Scientist: The target is a DUF1579 domain-containing protein from Planctomycetota, possibly just one domain of it. The site spans several strands and their neighbouring loops, and our binder is an 80-residue minibinder.

Target: MEVTPCLDCLSAPAGTWTGLRVNPVSGESFPMSVEIDDGGRQFIGTVQTDEITFWRFSGHVVDGADFTADERAEWESALGREVTADLLLIEFEPETKLEGHFIRGTFRACIEDDAMTGIQVDGEYQHEFSLLWQS

Starting binder: SERIEKLYRHMKNGYVDYKHGEIYDEEEDLEYGRDYIKYAFPNLSEEEIDKLADILIKAFEKGELTEEEFEKIVEEFLNQ

Predicted complex (target, then binder):
Amino acid sequence: MEVTPCLDCLSAPAGTWTGLRVNPVSGESFPMSVEIDDGGRQFIGTVQTDEITFWRFSGHVVDGADFTADERAEWESALGREVTADLLLIEFEPETKLEGHFIRGTFRACIEDDAMTGIQVDGEYQHEFSLLWQS
Amino acid sequence: SERIEKLYRHMKNGYVDYKHGEIYDEEEDLEYGRDYIKYAFPNLSEEEIDKLADILIKAFEKGELTEEEFEKIVEEFLNQ
């Protein structure tokens, strides 16, 4: 590489996170999992949104250092936290249903330590999720 | 039972999503209900699943349906 590699460039790890997704209107929670097949700045994987619903997704790392003020406000509101330049942000969308129901929307999350936390944006509703690294 | 409690949570969530426009039409709401009934009670025939889904969705439409009321409906259906 003609320049020093960006050692602090963010990329998503491969692995599986599991936990819960919450519908803010009903207050009900459901099992959720995210599996990223191979890490990187672009990635694919499988998302489970409840006991019976599984979809293939594609996603990418979002660079918070490049945010406009509006983008930063949007992401900070979605995540309920400050977005720093070194916070790993991802965005992914379901593409192919494997099982279960139709799902809509864009998933936005941060990965920090063992946790993946974020929202599924579906129209005017945001289903919050909190997942922990499994492997 | 635990299965009926889980079914109630899923169908209540689906009905709430339907009323708030996340599930746009009645057919999508009915299909949502059928899938969870099949998951909860895999031994039911497709006809039994369809009938139970219709009964439960109509019960939600009449007003707020408690878990106790929901469970009673399911248990009565299963004991026929």

Colleague: The binder faces that site with its first two helices and the loop between them. All the structures and binding changes here are a model's predictions, not experimental observations. Each design is compared with the template, meaning the best design so far.

Scientist: What does N13I, in helix 1, do?

Colleague: It is expected to reduce affinity. The binder's Asn13 hydrogen-bonds to target Asn23 and Ser26 and rests against Phe30. The variant cannot be placed reliably, but an isoleucine side chain cannot make those bonds, which may explain the loss.

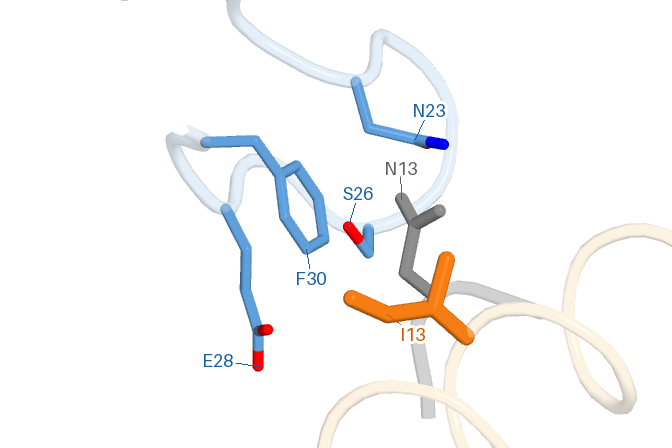
N13I near target Asn23, Ser26, Glu28 and Phe30, with the old side chain gray, the new one orange and target residues blue. Here and below, any dashes link polar atoms that lie close in one sampled model; the text follows the consensus of the predictions, so the two can differ.

Scientist: And H20M, further along that helix?

Colleague: Predicted binding is essentially unchanged. His20 lies against target Val25 and Tyr125, while methionine keeps only Tyr125. The histidine ring seems dispensable, though the template stays as it is.

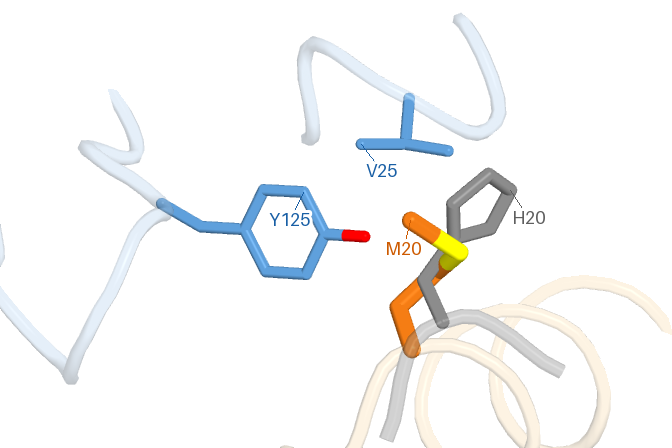
H20M beside target Val25 and Tyr125.

Scientist: What about E31N in helix 2?

Colleague: That leaves predicted binding about the same. Glu31 has no lasting contact, and asparagine only grazes target His101. Elsewhere, binder Glu28 loses its salt bridge to target Arg104 and binder Tyr32 leaves His101, with little apparent cost.

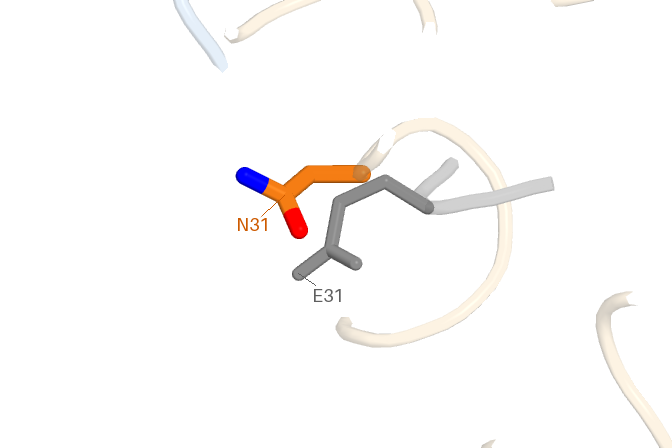
E31N, with no target residue near enough to draw.

Scientist: How does Y39R, also in helix 2, fare?

Colleague: Predicted binding is reduced. Tyr39 sits against target Glu51 and Ile52. Arginine might seem a natural partner for that glutamate, but its binding arrangement is uncertain. The broad ring probably covers this patch better than a flexible, charged chain.

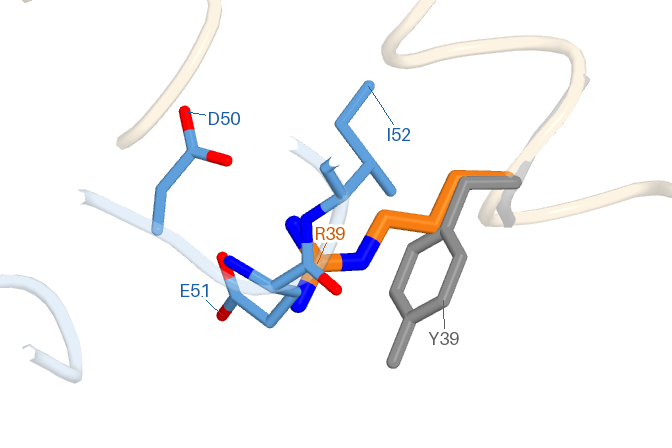
Y39R laid onto the template's pose, near target Asp50, Glu51 and Ile52.

Scientist: Suppose we take N13D.

Colleague: This swap is expected to enhance affinity. Aspartate keeps the hydrogen bonds to target Asn23 and Ser26 and the contact with Phe30, and also nestles against target Asn23 and Glu28. It is nearly asparagine's shape, and its charged carboxylate may accept those bonds more strongly. This design becomes the template.

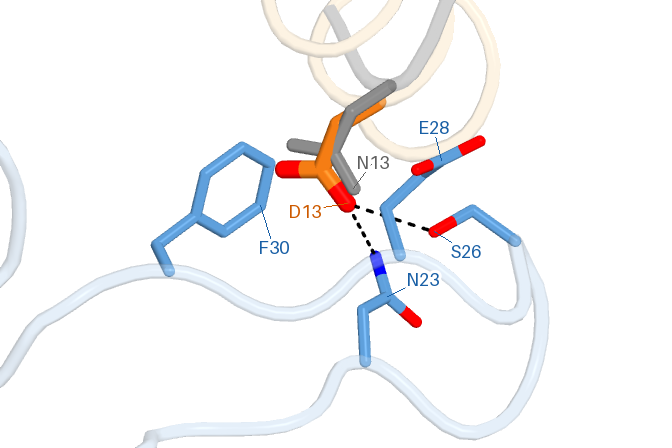
N13D among target Asn23, Ser26, Glu28 and Phe30.

Scientist: What happens with H10A+V16S+H20Y+E22F?

Colleague: Predicted binding is reduced, and no dependable pose emerges. In the template, His10 touches target Phe30 and Asp50 and hydrogen-bonds to Glu51, while Val16 meets target Val25 and Ser26. His20 contacts target Val25 and Tyr125, and the backbone of loop residue Glu22 bonds to target Arg104. Shrinking His10 and Val16 could cost packing, but no single swap can be blamed.

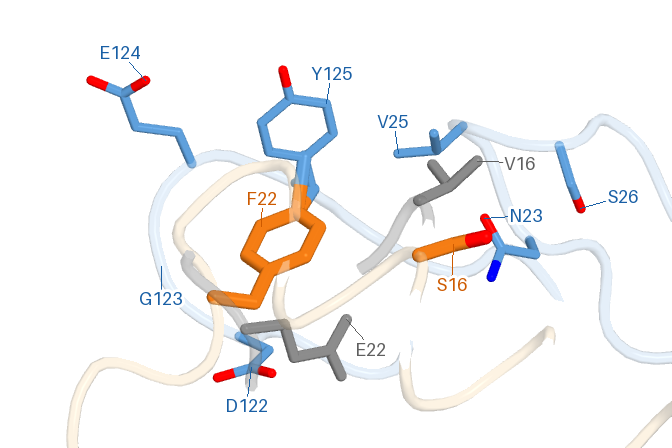
E22F and V16S, with target residues including Val25, Ser26, Asp122 and Tyr125.

Scientist: What of R9H, in helix 1?

Colleague: Predicted binding hardly changes. Arg9 forms a salt bridge with target Glu28, bonds to the Ser29 backbone and leans on Phe30. Histidine retains only the target glutamate, packing against it and hydrogen-bonding to it, which apparently suffices. The template keeps arginine.

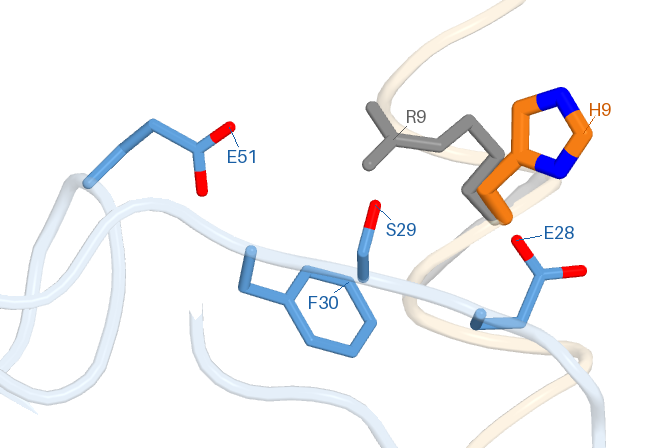
R9H near target Glu28, Ser29, Phe30 and Glu51.

Scientist: And Y39L?

Colleague: Leucine there is expected to reduce affinity. It still touches target Ile52 but loses the tyrosine's contact with Glu51. Together with the arginine result, that suggests the position needs the ring's breadth as well as a hydrophobic surface.

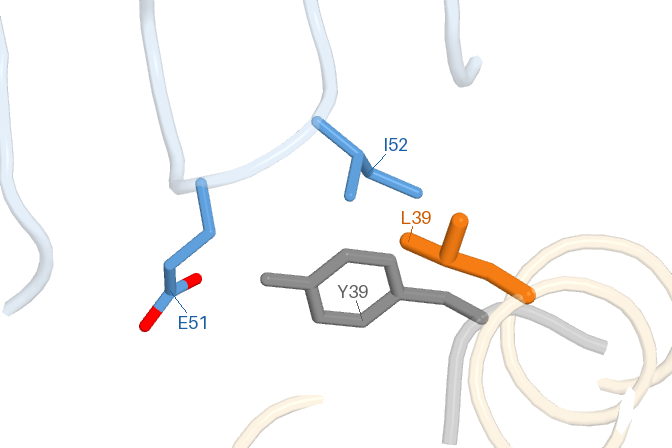
Y39L beside target Glu51 and Ile52.

Scientist: Take D13N+H20Y+E22F+Y36K.

Colleague: Predicted binding is greatly reduced, and the binder's placement is unresolved. This design undoes the favorable Asp13 swap and replaces Tyr36, which hydrogen-bonds to target Asp50 and lies against Ile52. It also puts large rings at binder positions 20 and 22, near target Tyr125 and Asp122. Several of these could contribute.

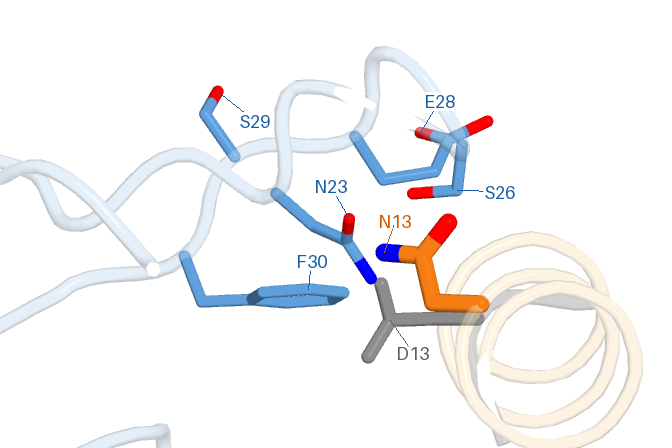
D13N laid onto the template's pose, near target Asn23, Ser26, Glu28 and Phe30.

Scientist: How about R9Q?

Colleague: It is expected to reduce affinity, and the pose is uncertain. Glutamine cannot reproduce arginine's salt bridge to target Glu28. Yet histidine is tolerated without one, so charge alone is an incomplete explanation. Perhaps the ring packs and bonds against the glutamate in a way glutamine does not.

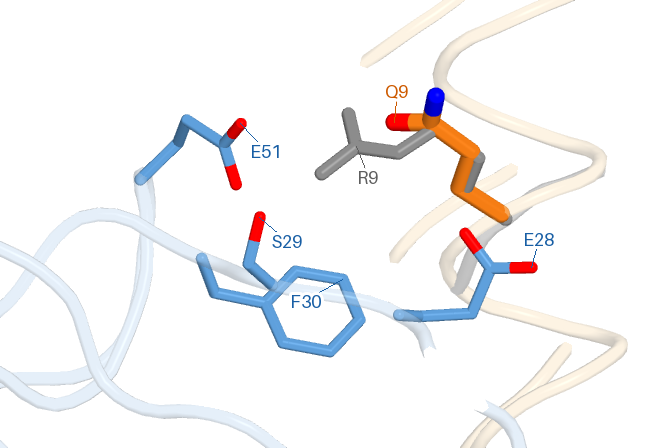
R9Q near target Glu28, Ser29, Phe30 and Glu51.

Scientist: What does V16R do?

Colleague: Predicted binding is sharply reduced. The binder's Val16 fits against the target loop at Val25 and Ser26. There is no trustworthy arrangement for the variant, but a long, charged side chain plausibly crowds a spot suited to a compact, nonpolar one.

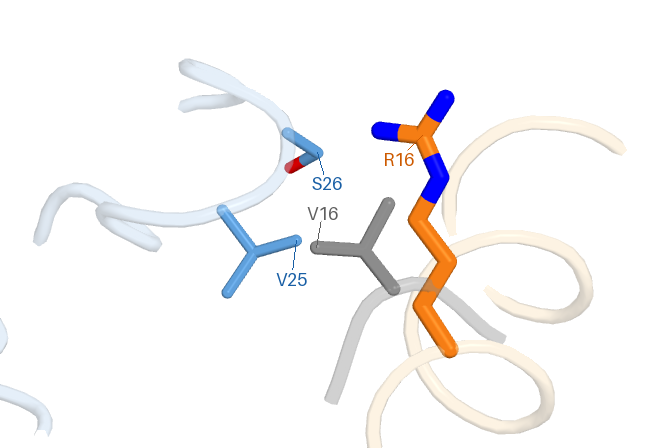
V16R beside target Val25 and Ser26.

Scientist: And R9I+D13Y+Y32T+Y36N together?

Colleague: They are expected to reduce affinity greatly, leaving the binder's position in doubt. Helix 1 gives up the side chains that bond to target Glu28, Asn23 and Ser26. Helix 2 gives up the rings that meet target His101, Asp50 and Ile52. Disturbing both helices may explain the size of the drop, though the shares cannot be separated.

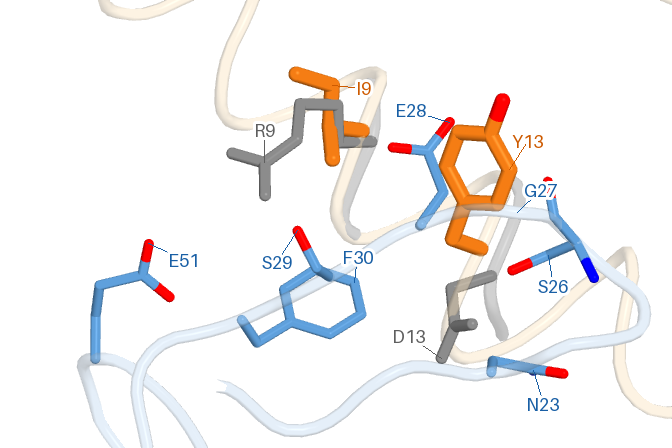
D13Y and R9I laid onto the template's pose, near target Asn23, Ser26, Glu28 and Phe30.

Scientist: What about Y36K alone?

Colleague: Predicted binding is reduced. Tyr36 offers both a hydrogen bond to target Asp50 and a ring against Asp50 and Ile52. Lysine could in principle pair with the aspartate, but no convincing pose appears, so charge seems a poor substitute. The drop is smaller than in the combination containing Y36K, suggesting the other swaps there add to it.

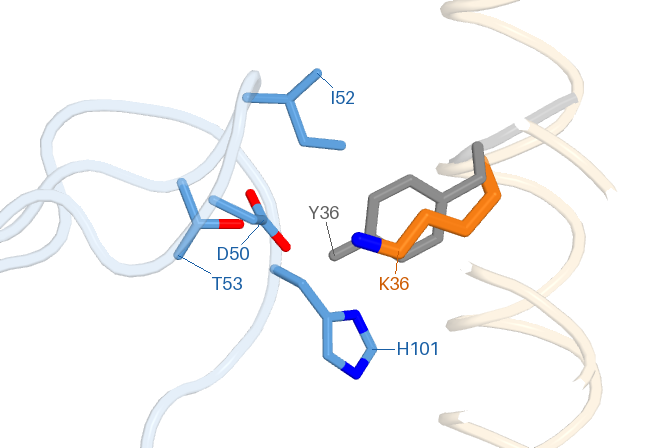
Y36K laid onto the template's pose, near target Asp50, Ile52, Thr53 and His101.

Scientist: Does E31D make a difference?

Colleague: Predicted binding is practically unchanged. Both glutamate and aspartate only brush target His101. As with asparagine, the position seems too peripheral to matter much, and the swap is not kept.

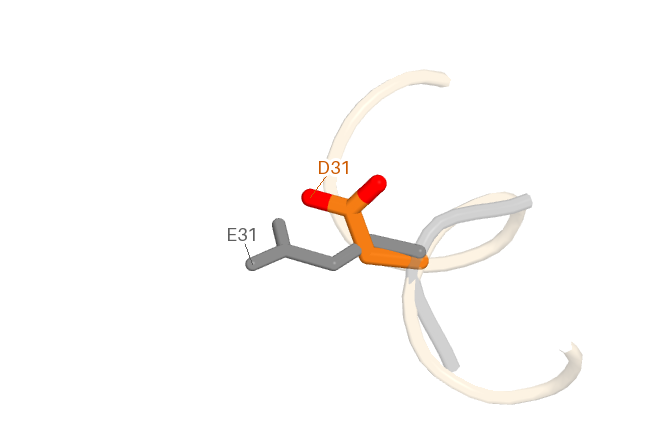
E31D, with no target residue within drawing range.

Scientist: How does K12E+V16I+D17H+E22Y come out?

Colleague: It is expected to reduce affinity substantially, with no settled pose. Binder Lys12 forms a salt bridge with target Glu28, so a glutamate there could turn attraction into repulsion. The design also enlarges Val16 beside target Val25, replaces Asp17, which bonds to target Asn23, and puts a ring at binder position 22. The charge reversal is only one suspect.

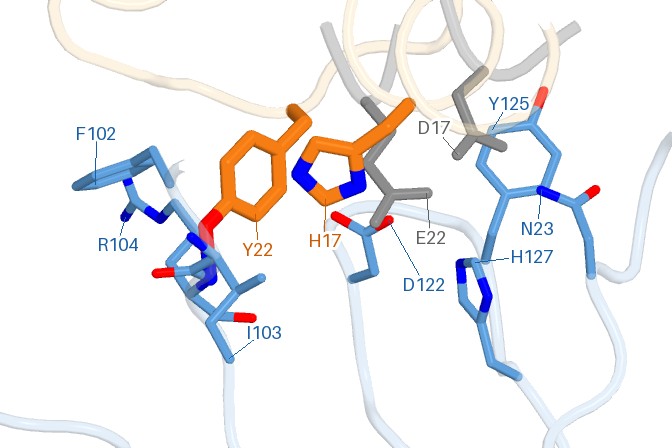
E22Y and D17H, with target residues including Asn23, Arg104, Asp122, Tyr125 and His127.

Scientist: And Y24Q, in the binder's loop?

Colleague: That swap leaves predicted binding reduced. Tyr24 lies against target Arg104, and an aromatic face is a good partner for arginine's flat, charged end. Glutamine may offer too little surface, although its pose is too uncertain to tell.

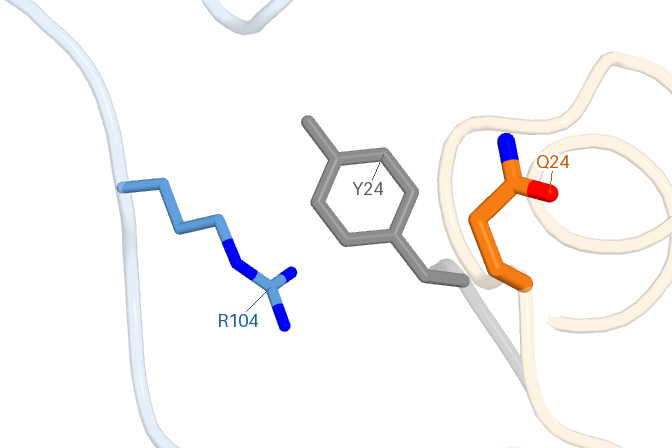
Y24Q beside target Arg104.

Scientist: What comes of K6H+E28D+Y32H+Y39E?

Colleague: Predicted binding is much reduced, and the complex is poorly defined. Binder Lys6 only skims target Glu51, but binder Glu28 pairs with target Arg104, and aspartate has less reach. The Tyr32 ring against target His101 shrinks, and Y39E puts an acid beside target Glu51. Other replacements of Tyr39 are unfavorable alone, but this one is not isolated.

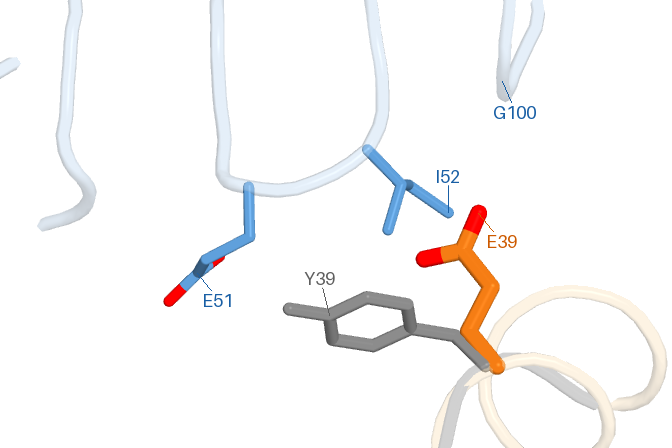
Y39E laid onto the template's pose, near target Glu51, Ile52 and Gly100.

Scientist: What about E5K+H20N+E22M+Y24R?

Colleague: Predicted binding is improved, and this becomes the template. Met22 keeps the backbone bond to target Arg104, packs against Tyr125 and removes a negative charge near target Asp122. That relief could help, though the aromatic residues at position 22 remove the charge too and appear in unfavorable combinations. Asn20 just grazes target Val25, Arg24 only brushes target Arg104, and position 5 has no persistent contact before or after. No one swap can take the credit.

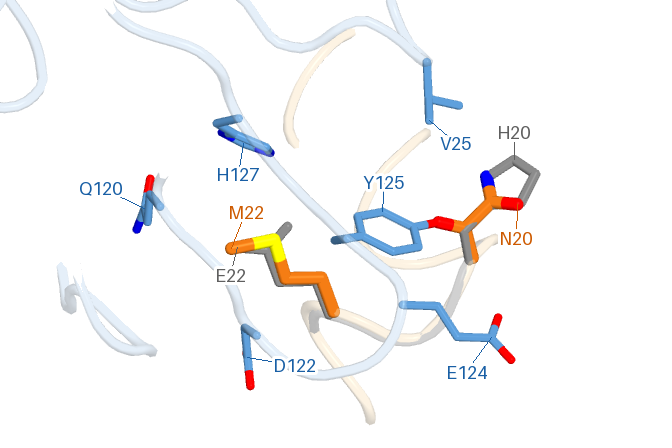
E22M and H20N, with target residues including Val25, Gln120, Asp122 and Tyr125.

Scientist: And D29F, in helix 2?

Colleague: It is expected to enhance affinity greatly, and it is kept. Neither the aspartate nor the phenylalanine makes steady contact with the target, so direct contacts do not explain the gain. Elsewhere, binder Lys6 gains a salt bridge to target Glu51, Lys12 packs against target Glu28, and Val16 reaches target Tyr125. Hydrogen bonds from binder Asp17 to target Asn23 and from binder Asp35 to target His101 disappear. The phenylalanine may alter how the helices sit together, but that is an inference.

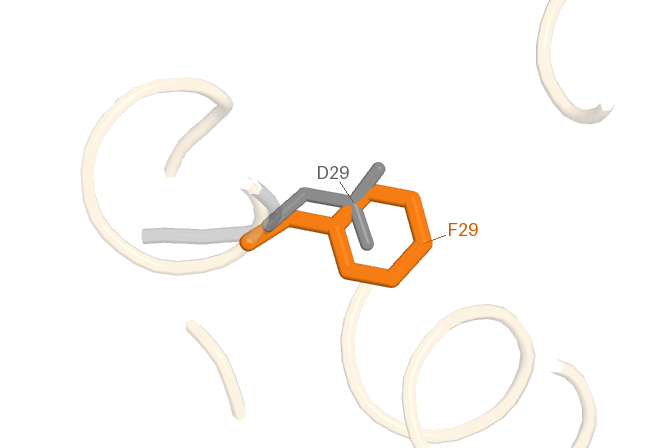
D29F, with no target residue close enough to show.

Scientist: Which design is best overall?

Colleague: The one carrying E5K+N13D+H20N+E22M+Y24R+D29F. Its predicted binding is greatly improved over the start, and its interface is modelled with confidence.

Final binder: SERIKKLYRHMKDGYVDYKNGMIRDEEEFLEYGRDYIKYAFPNLSEEEIDKLADILIKAFEKGELTEEEFEKIVEEFLNQ

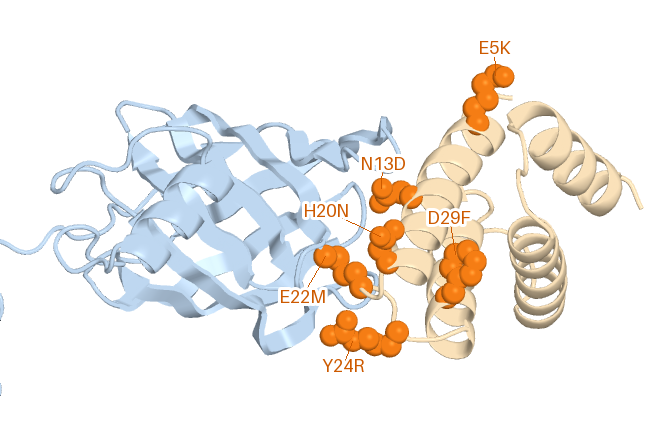
The whole final complex, with the target pale blue, the binder pale orange and side chains that differ from the start as orange spheres.

Scientist: So what does this target want from a binder?

Colleague: On helix 1, the predictions favor a small hydrogen-bond acceptor at position 13, preferably aspartate, for target Asn23 and Ser26, and compact valine at 16 against target Val25. Arginine or histidine at 9 suits target Glu28. In the best design, binder Lys12 also pairs with that glutamate, Lys6 and His10 engage target Glu51, and Asp17 bonds to target Tyr125 and His127.

On helix 2, they favor tyrosines at 36 and 39 over target Asp50, Glu51 and Ile52, and phenylalanine at 29, apparently acting indirectly. Binder Tyr32 meets target His101, and binder Glu28 pairs with target Arg104. In the loop, Met22 lies against target Gln120, Asp122 and Tyr125, and Arg24 forms a salt bridge with Asp122, though these two are supported only within a combination. Binder positions 20 and 31 look more tolerant.

The predictions argue against isoleucine at binder position 13, arginine at 16, glutamine at 9 or 24, and leucine at 39. They also disfavor trading the rings at 36 and 39 for positive charges, even with acidic target residues next door.